The target is a helix-turn-helix protein from Eubacteriales, possibly one domain of a longer chain, and the binder is a nanobody.

Target sequence: MNYKLNTELIKSKMLQKGYSITKLASISQISKSTAARAVKGQGTPRPKTIYKISKSLDIDIKEITL

Starting binder sequence: QVQLQESGGGLVQPGGSLRLSCAASGFTFSNYFMSWVRQAPGEGREWVSSISKDGRFTYYADSVKGRFTIARDNVKNTLYLLMDSLKSDDTAVYYCARADVEGTEFFVSWGQGTQVTVSS

Predicted structure:
Amino acid sequence: MNYKLNTELIKSKMLQKGYSITKLASISQISKSTAARAVKGQGTPRPKTIYKISKSLDIDIKEITL
Amino acid sequence: QVQLQESGGGLVQPGGSLRLSCAASGFTFSNYFMSWVRQAPGEGREWVSSISKDGRFTYYADSVKGRFTIARDNVKNTLYLLMDSLKSDDTAVYYCARADVEGTEFFVSWGQGTQVTVSS
């Protein structure tokens, strides 16, 4: 299953929370490079990574993918 | 050099309406999703709304859903926020913002802001 992240929603929530890439990575328990790729929409993130980011940003899992 | 200039703020009664504008220059406006952020006195900045680069998708904070409409004109390089049914809680300086990842960091460019005051 190939997921395309809604990177604009992700960035909007990062603005809401005042998160850097480093902070997002820390809260999500993922690497900084993984977080940066996800926010840029690069690569194909694993379902666990998608879940961790959705929890960290308070985004419904059904809305974090396109 | 990125420049963002907000305008259209003012004093309005509760229930009133305002349209904010943000003139953008120094970058290819149509390549960036854009946001409105506000800051009330004594508070941190609060995200209000964002719009996709082509205008097809819009996102709103729960506190403004159904009352505010974000829009953009990629020919005029202008971002808009139409605010209806204004409440005293909407009193803030409103900033136009461009946020994106550059390298491995999340950067935000801000305008100077425009004051919106809602008072009875």
């Amino acid at each position: 299953m190939n997921y395309k992240l809604n990177t604009e929603l992700i960035k909007s929530k990062m603005l809401q929370k005042g998160y850097s890439i480093t902070k997002l990575a820390s809260i999500s328990q993922i690497s900084k490079s993984t977080a940066a790729r996800a926010v840029k929409g690069q690569g194909t993130p694993r379902p666990k990574t998608i879940y961790k980011i959705s929890k960290s940003l308070d985004i419904d899992i059904k809305e974090i993918t396109l | 050099q990125v420049q963002l200039q907000e305008s259209g703020g003012g004093l309005v009664q509760p229930g009133g309406s305002l349209r904010l504008s943000c003139a953008a220059s120094g970058f290819t406006f149509s390549n960036y999703f854009m946001s409105w952020v506000r800051q009330a006195p004594g508070e941190g900045r609060e995200w209000v709304s964002s719009i996709s680069k082509d205008g097809r998708f819009t996102y709103y904070a729960d506190s403004v859903k159904g009352r505010f409409t974000i829009a953009r004109d990629n020919v005029k390089n202008t971002l808009y926020l139409l605010m209806d049914s204004l409440k005293s809680d909407d009193t803030a300086v409103y900033y136009c913002a461009r946020a994106d990842v550059e390298g491995t960091e999340f950067f935000v460019s801000w305008g100077q802001g425009t004051q919106v005051t809602v008072s009875s």

The site is mostly helical, taking in the target's Glu8, Lys11, Ser12 and Leu15 and, farther along, Lys32, Val39 and Lys40. Residues are numbered sequentially along each chain, not by an antibody scheme. Nothing here has been tested at the bench: all structures and effects on binding are computed. Each variant is compared with the baseline, the best design so far.

Q: The binder's Phe33, in CDR1, rests against target Glu8, Lys11 and Leu15. If you mutate phenylalanine 33 to leucine, what do you anticipate for binding?

A: A predicted improvement, and this becomes the baseline. Leu33 keeps only Glu8, while binder Val37 gains target Leu15, binder Lys53 settles against Glu8, and binder Trp47 leaves target Ser12. The smaller side chain may let its neighbours sit closer.

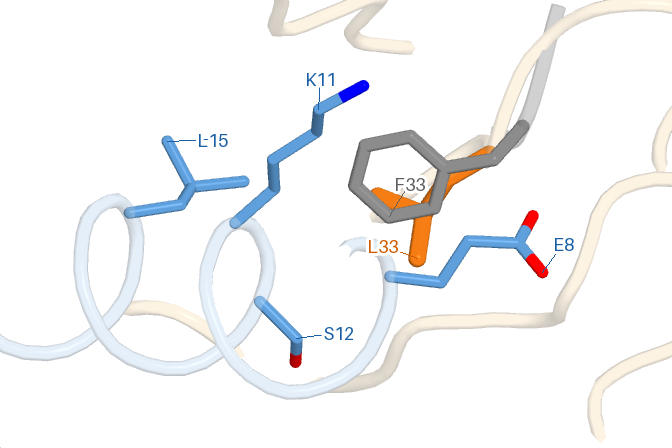
Phenylalanine 33 (gray) to leucine (orange), with target Glu8, Lys11, Ser12 and Leu15 in blue. In every panel, a dashed line is a polar contact in that particular model; the text goes by what most predictions agree on, which may be fewer bonds.

Q: Ser50, in the binder's CDR2, hydrogen-bonds to target Ser12. Would you expect serine 50 to arginine to destabilise the complex?

A: Yes, the complex is likely much less stable. Arg50 trades that bond for one to target Gln16 and lies against target Lys13. The lost bond, added bulk and adjacent positive charges probably all contribute.

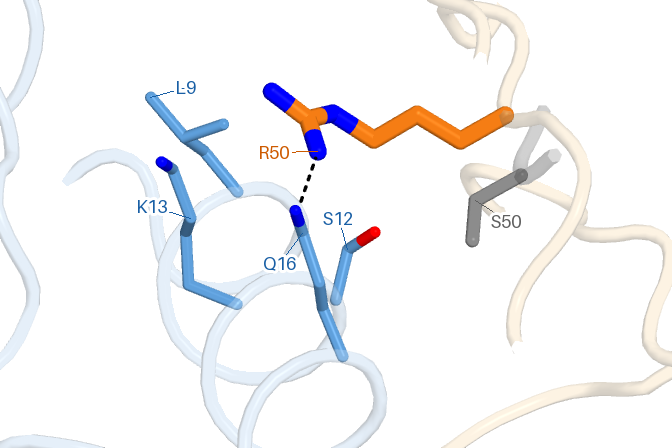
Serine 50 to arginine, with target Ser12, Lys13 and Gln16.

Q: Thr104, in the binder's CDR3, grazes target Ile21 and Ala36. Does threonine 104 to glutamine raise binding?

A: It doesn't; predicted binding is about flat, so the baseline stays. Gln104 reaches target Ser33 and Ala36, but these contacts apparently add little.

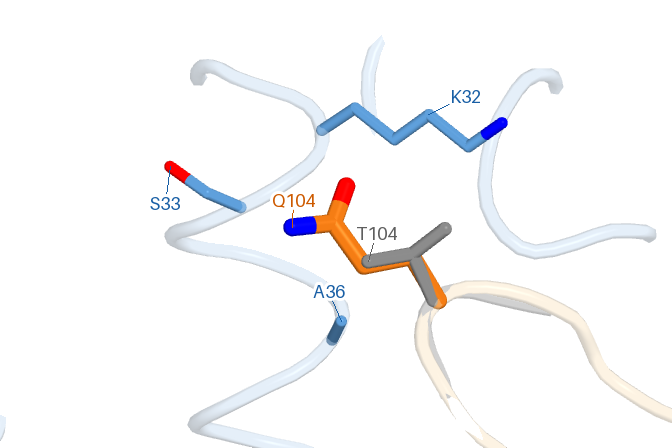
Threonine 104 to glutamine, with target Lys32, Ser33 and Ala36.

Q: The binder's Ser52, in CDR2, just brushes target Glu8. What would you anticipate from serine 52 to arginine?

A: A decline in predicted binding. Arg52 lies against Glu8 without forming a salt bridge, so confining its long chain may cost more than it returns.

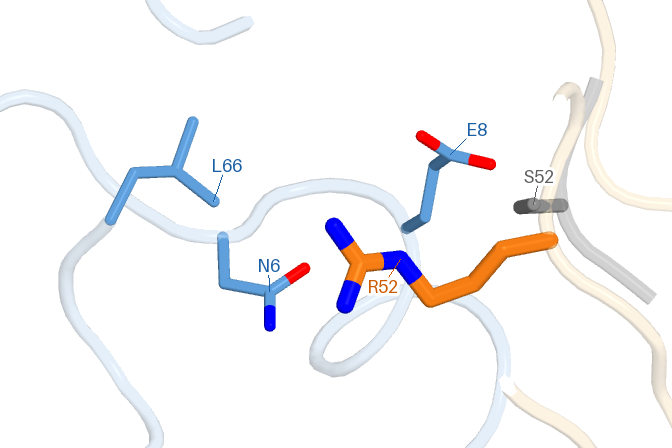
Serine 52 to arginine, with target Asn6, Glu8 and Leu66.

Q: Val101, in the binder's CDR3, sits against target Val39 and Lys40. Would valine 101 to tyrosine destabilise the complex?

A: Yes, the predicted loss is large. Tyr101 keeps Val39 but exchanges Lys40 for target Ile21, and binder Val37 and Lys53 lose their packing on target Leu15 and Glu8. The large ring seems to disturb how the binder sits.

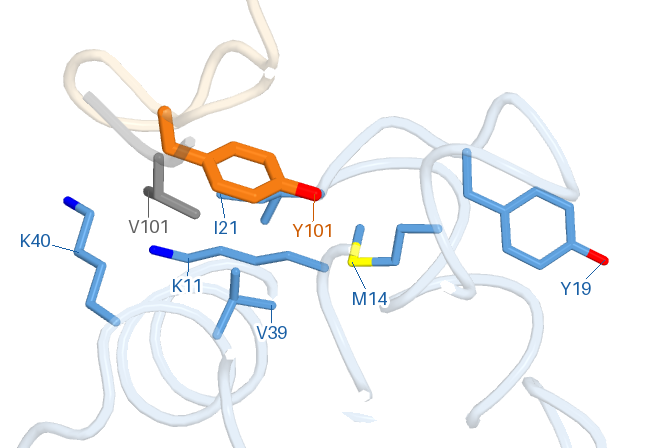
Valine 101 to tyrosine, with target Ile21, Val39 and Lys40.

Q: Given binder Thr104's faint contact with target Ile21 and Ala36, does threonine 104 to serine raise binding?

A: It doesn't; modelled binding hardly moves, and threonine stays. Ser104 only skims target Ile21 and Lys32. With longer and shorter polar residues both tolerated, this position looks peripheral.

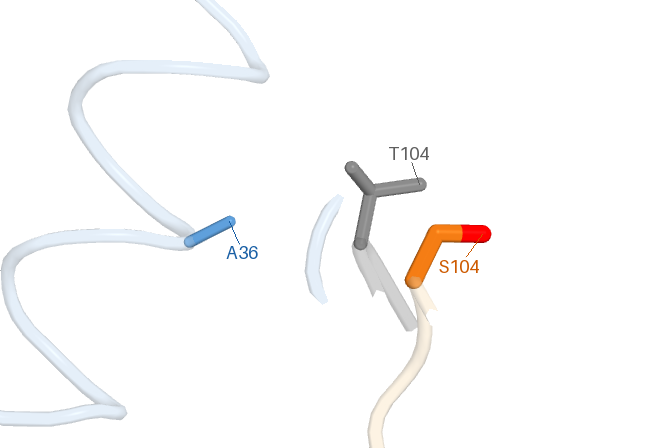
Threonine 104 to serine, with target Ala36.

Q: Binder Ser52 scarcely reaches target Glu8. If you try serine 52 to threonine, what outcome do you anticipate?

A: An improvement in predicted binding, so the baseline now carries Leu33 and Thr52. Thr52 nestles against Glu8, and binder Leu33 gains target Ser12. The extra methyl group plausibly fills a small gap while the hydroxyl is preserved.

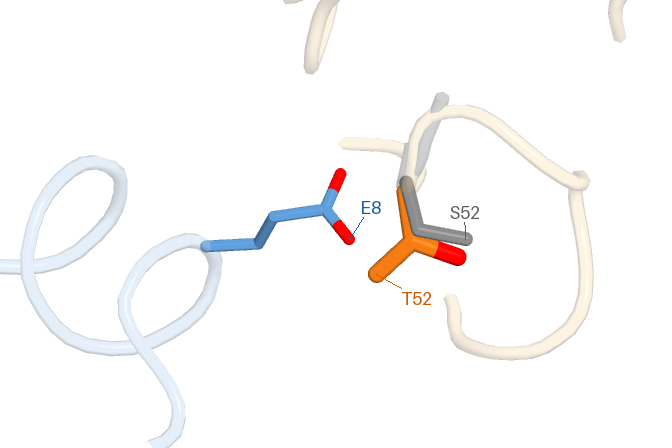
Serine 52 to threonine, with target Glu8.

Q: Binder Ser50 holds its hydrogen bond to target Ser12. Would you expect serine 50 to tyrosine to destabilise the complex?

A: Yes, likely by a wide margin. No reliable binding arrangement emerges, so new contacts cannot be read. As with arginine, the space is probably too tight for a large residue.

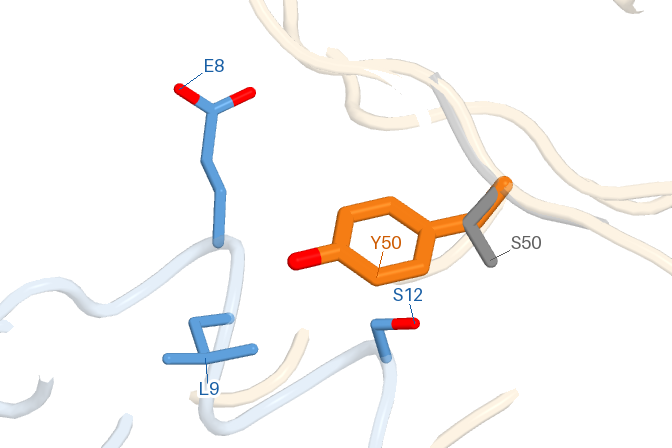
Serine 50 to tyrosine, overlaid on the baseline's pose, with target Glu8, Leu9 and Ser12.

Q: Val108, in the binder's CDR3, touches target Leu15. Does valine 108 to leucine raise binding?

A: It doesn't; predicted binding falls sharply, and the binder cannot be placed with confidence. Leucine is also hydrophobic, so its extra length may be the problem.

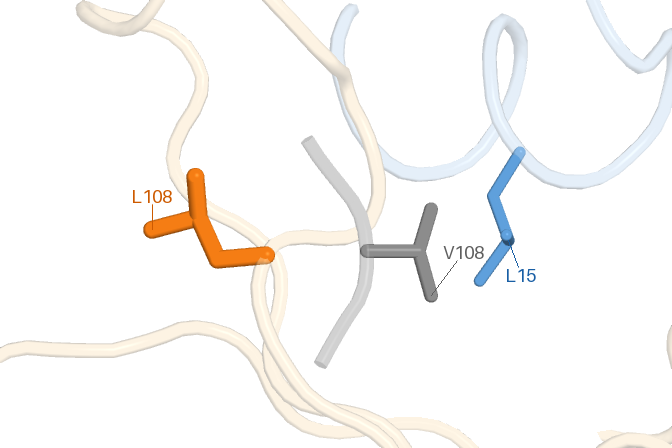
Valine 108 to leucine, overlaid on the baseline's pose, with target Leu15.

Q: Binder Thr52 leans on target Glu8. What do you anticipate from threonine 52 to lysine?

A: A steep predicted decline. Lys52 keeps Glu8 and adds a hydrogen bond to target Asn6, so the contacts do not explain the loss. Like arginine, it may be too long and flexible here.

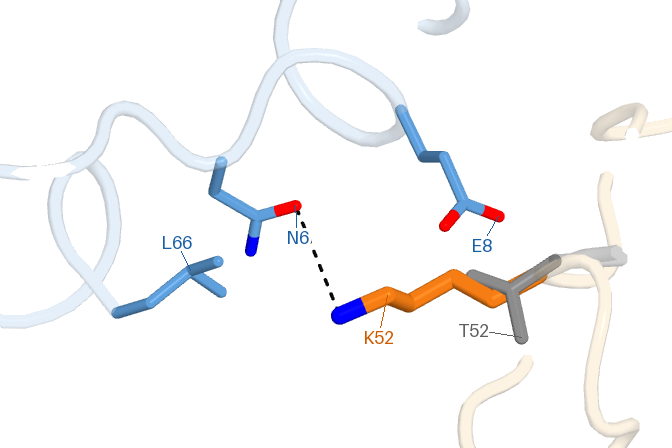
Threonine 52 to lysine, with target Asn6, Glu8 and Leu66.

Q: Ser35, in the binder's CDR1, lightly touches target Leu15. Would serine 35 to threonine destabilise the complex?

A: Yes, it is likely far less stable. Binder Thr35 and Phe106 gain packing on Leu15, but framework Val37 and Trp47 lose it, and binder Leu33 leaves target Ser12. The added methyl appears to displace more useful contacts.

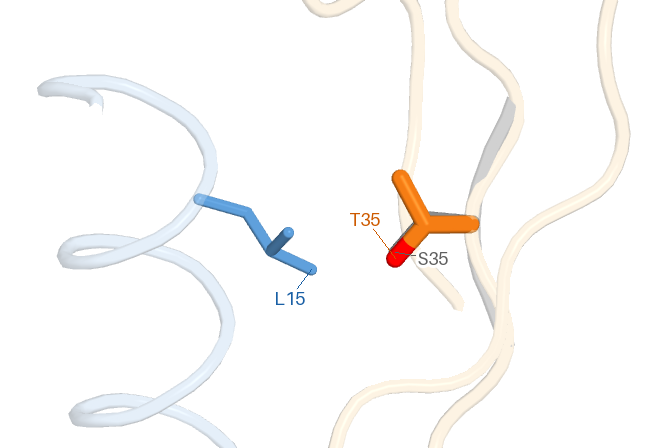
Serine 35 to threonine, with target Leu15.

Q: With binder Thr52 resting on target Glu8, does threonine 52 to alanine raise binding?

A: It doesn't; it lowers predicted binding. Ala52 hardly reaches Glu8, and binder Phe106 gains target Leu15 while losing target Ile21. Alanine is probably too small, and it lacks the hydroxyl.

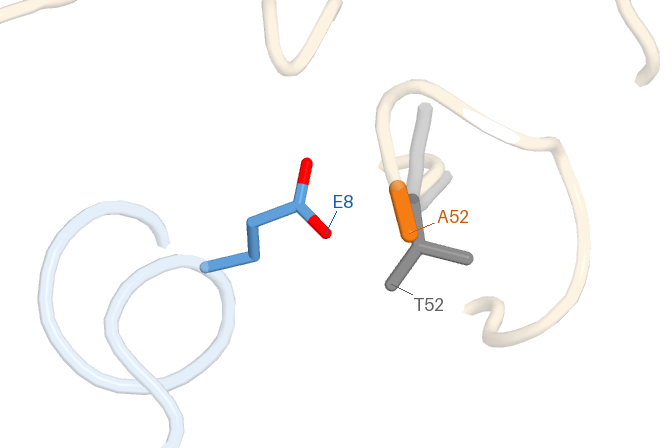
Threonine 52 to alanine, with target Glu8.

Q: Binder Val108 sits on target Leu15. If you try valine 108 to isoleucine, what do you anticipate?

A: A large decline in predicted binding. The binder adopts a different pose, in which Ile108 has no consistent target contact. Together with leucine, this suggests that even one extra carbon is too much.

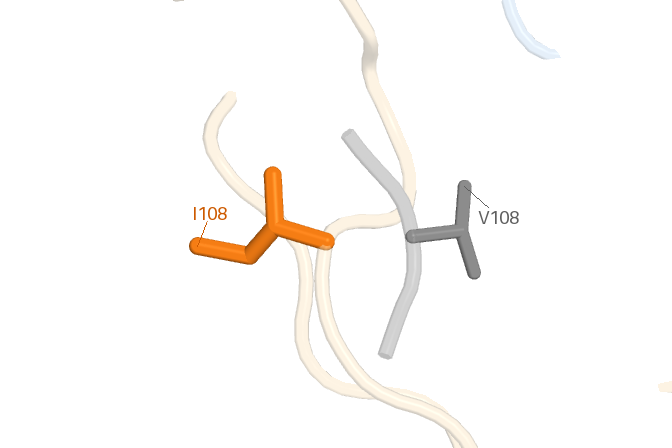
Valine 108 to isoleucine, with the baseline binder overlaid on the variant's pose and no target residue near enough to draw.

Q: Binder Thr52 contacts target Glu8. Would you expect threonine 52 to isoleucine to destabilise the complex?

A: Yes, computed stability drops greatly. Ile52 still meets Glu8, so the contacts offer no explanation. A larger, wholly nonpolar side chain may suit this charged neighbour poorly.

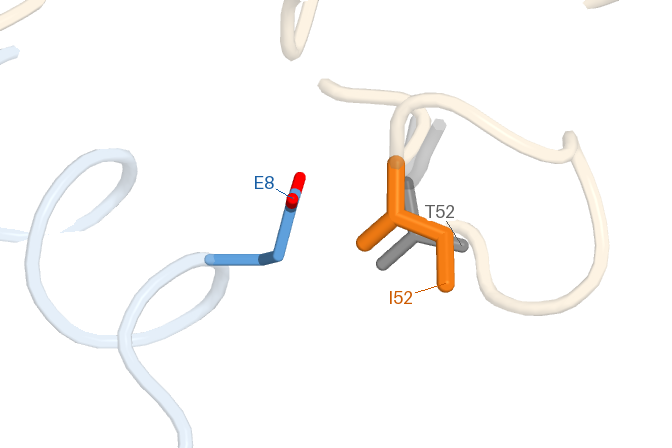
Threonine 52 to isoleucine, with target Glu8.

Q: Binder Leu33 now lies against target Glu8, Lys11 and Ser12. Does leucine 33 to tyrosine raise binding?

A: It doesn't; predicted binding is far lower, with no trustworthy pose. Since phenylalanine also trails leucine, an aromatic ring may be too bulky here.

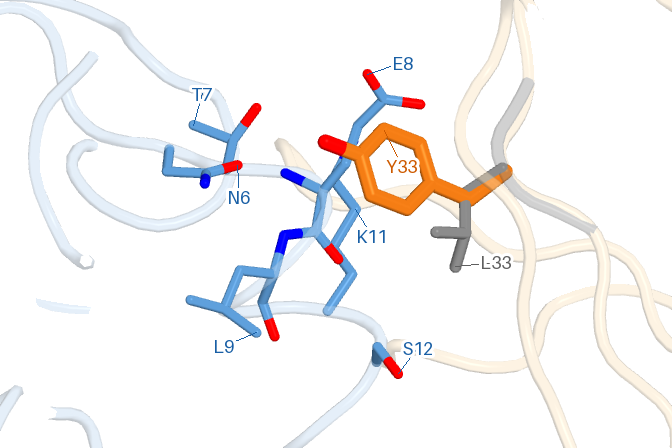
Leucine 33 to tyrosine, overlaid on the baseline's pose, with target Glu8, Lys11 and Ser12.

Q: Starting from those same contacts with target Glu8, Lys11 and Ser12, what do you anticipate from leucine 33 to glutamate in the binder?

A: A severe predicted decline. Glu33 hydrogen-bonds to Ser12 and binder Thr104 gains target Lys32, but binder Asp100 loses its salt bridge to Lys11. That loss, and a new negative charge pressed against Glu8, probably outweigh the gains.

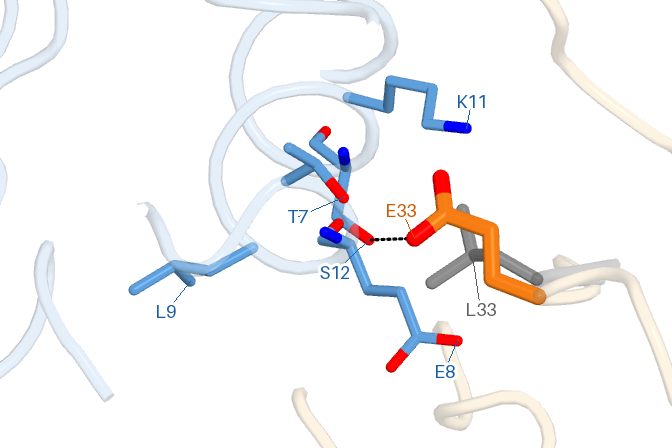
Leucine 33 to glutamate, with target Glu8, Lys11 and Ser12.

Q: Ala99, in the binder's CDR3, rests on target Leu15. Would you expect alanine 99 to proline to destabilise the complex?

A: No, the complex is likely stabilised, and this becomes the baseline. Pro99 keeps Leu15, joined by binder Phe106 and framework Trp110. Proline may stiffen the base of the loop and gather hydrophobic side chains around that leucine.

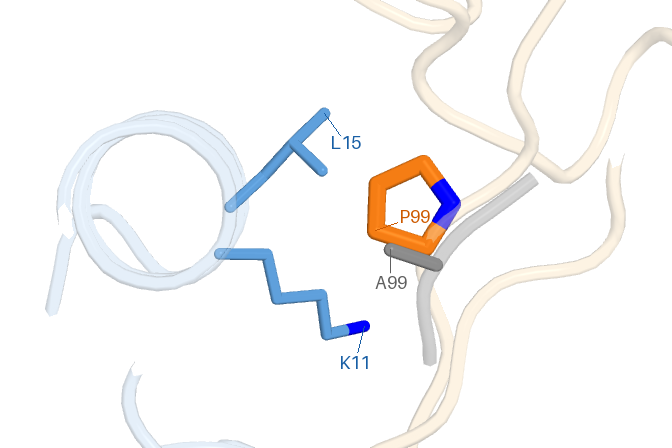
Alanine 99 to proline, with target Lys11 and Leu15.

The best design overall carries Leu33, Thr52 and Pro99. It is predicted to bind far better than the start, with a confidently modelled interface.

Final binder sequence: QVQLQESGGGLVQPGGSLRLSCAASGFTFSNYLMSWVRQAPGEGREWVSSITKDGRFTYYADSVKGRFTIARDNVKNTLYLLMDSLKSDDTAVYYCARPDVEGTEFFVSWGQGTQVTVSS

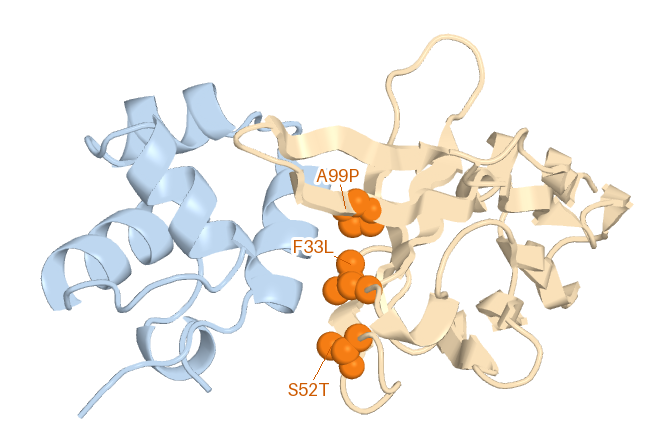
The final complex, with the target pale blue, the binder pale orange, and binder Leu33, Thr52 and Pro99 as orange spheres.

The predictions favor a close hydrophobic fit around target Leu15, supplied by binder Val37, Trp47, Pro99, Phe106, Val108 and Trp110. Along the same helix, they favor a nonaromatic leucine at binder position 33, a small hydrogen-bonding serine at 50 facing target Ser12, and a compact, polar threonine at 52 against target Glu8. In the binder's CDR3, Val101 covers target Val39 and Lys40, the Gly103 backbone bonds to that lysine, and Glu105 pairs with target Lys32, while position 104 accepts each polar residue tried.

They disfavor even slight enlargement at binder positions 35 and 108, bulky residues at 50 and 101, aromatic or acidic ones at 33, and long basic or purely nonpolar ones at 52. On this target, a new contact is expected to help little if it crowds the fit around Leu15 and Ser12.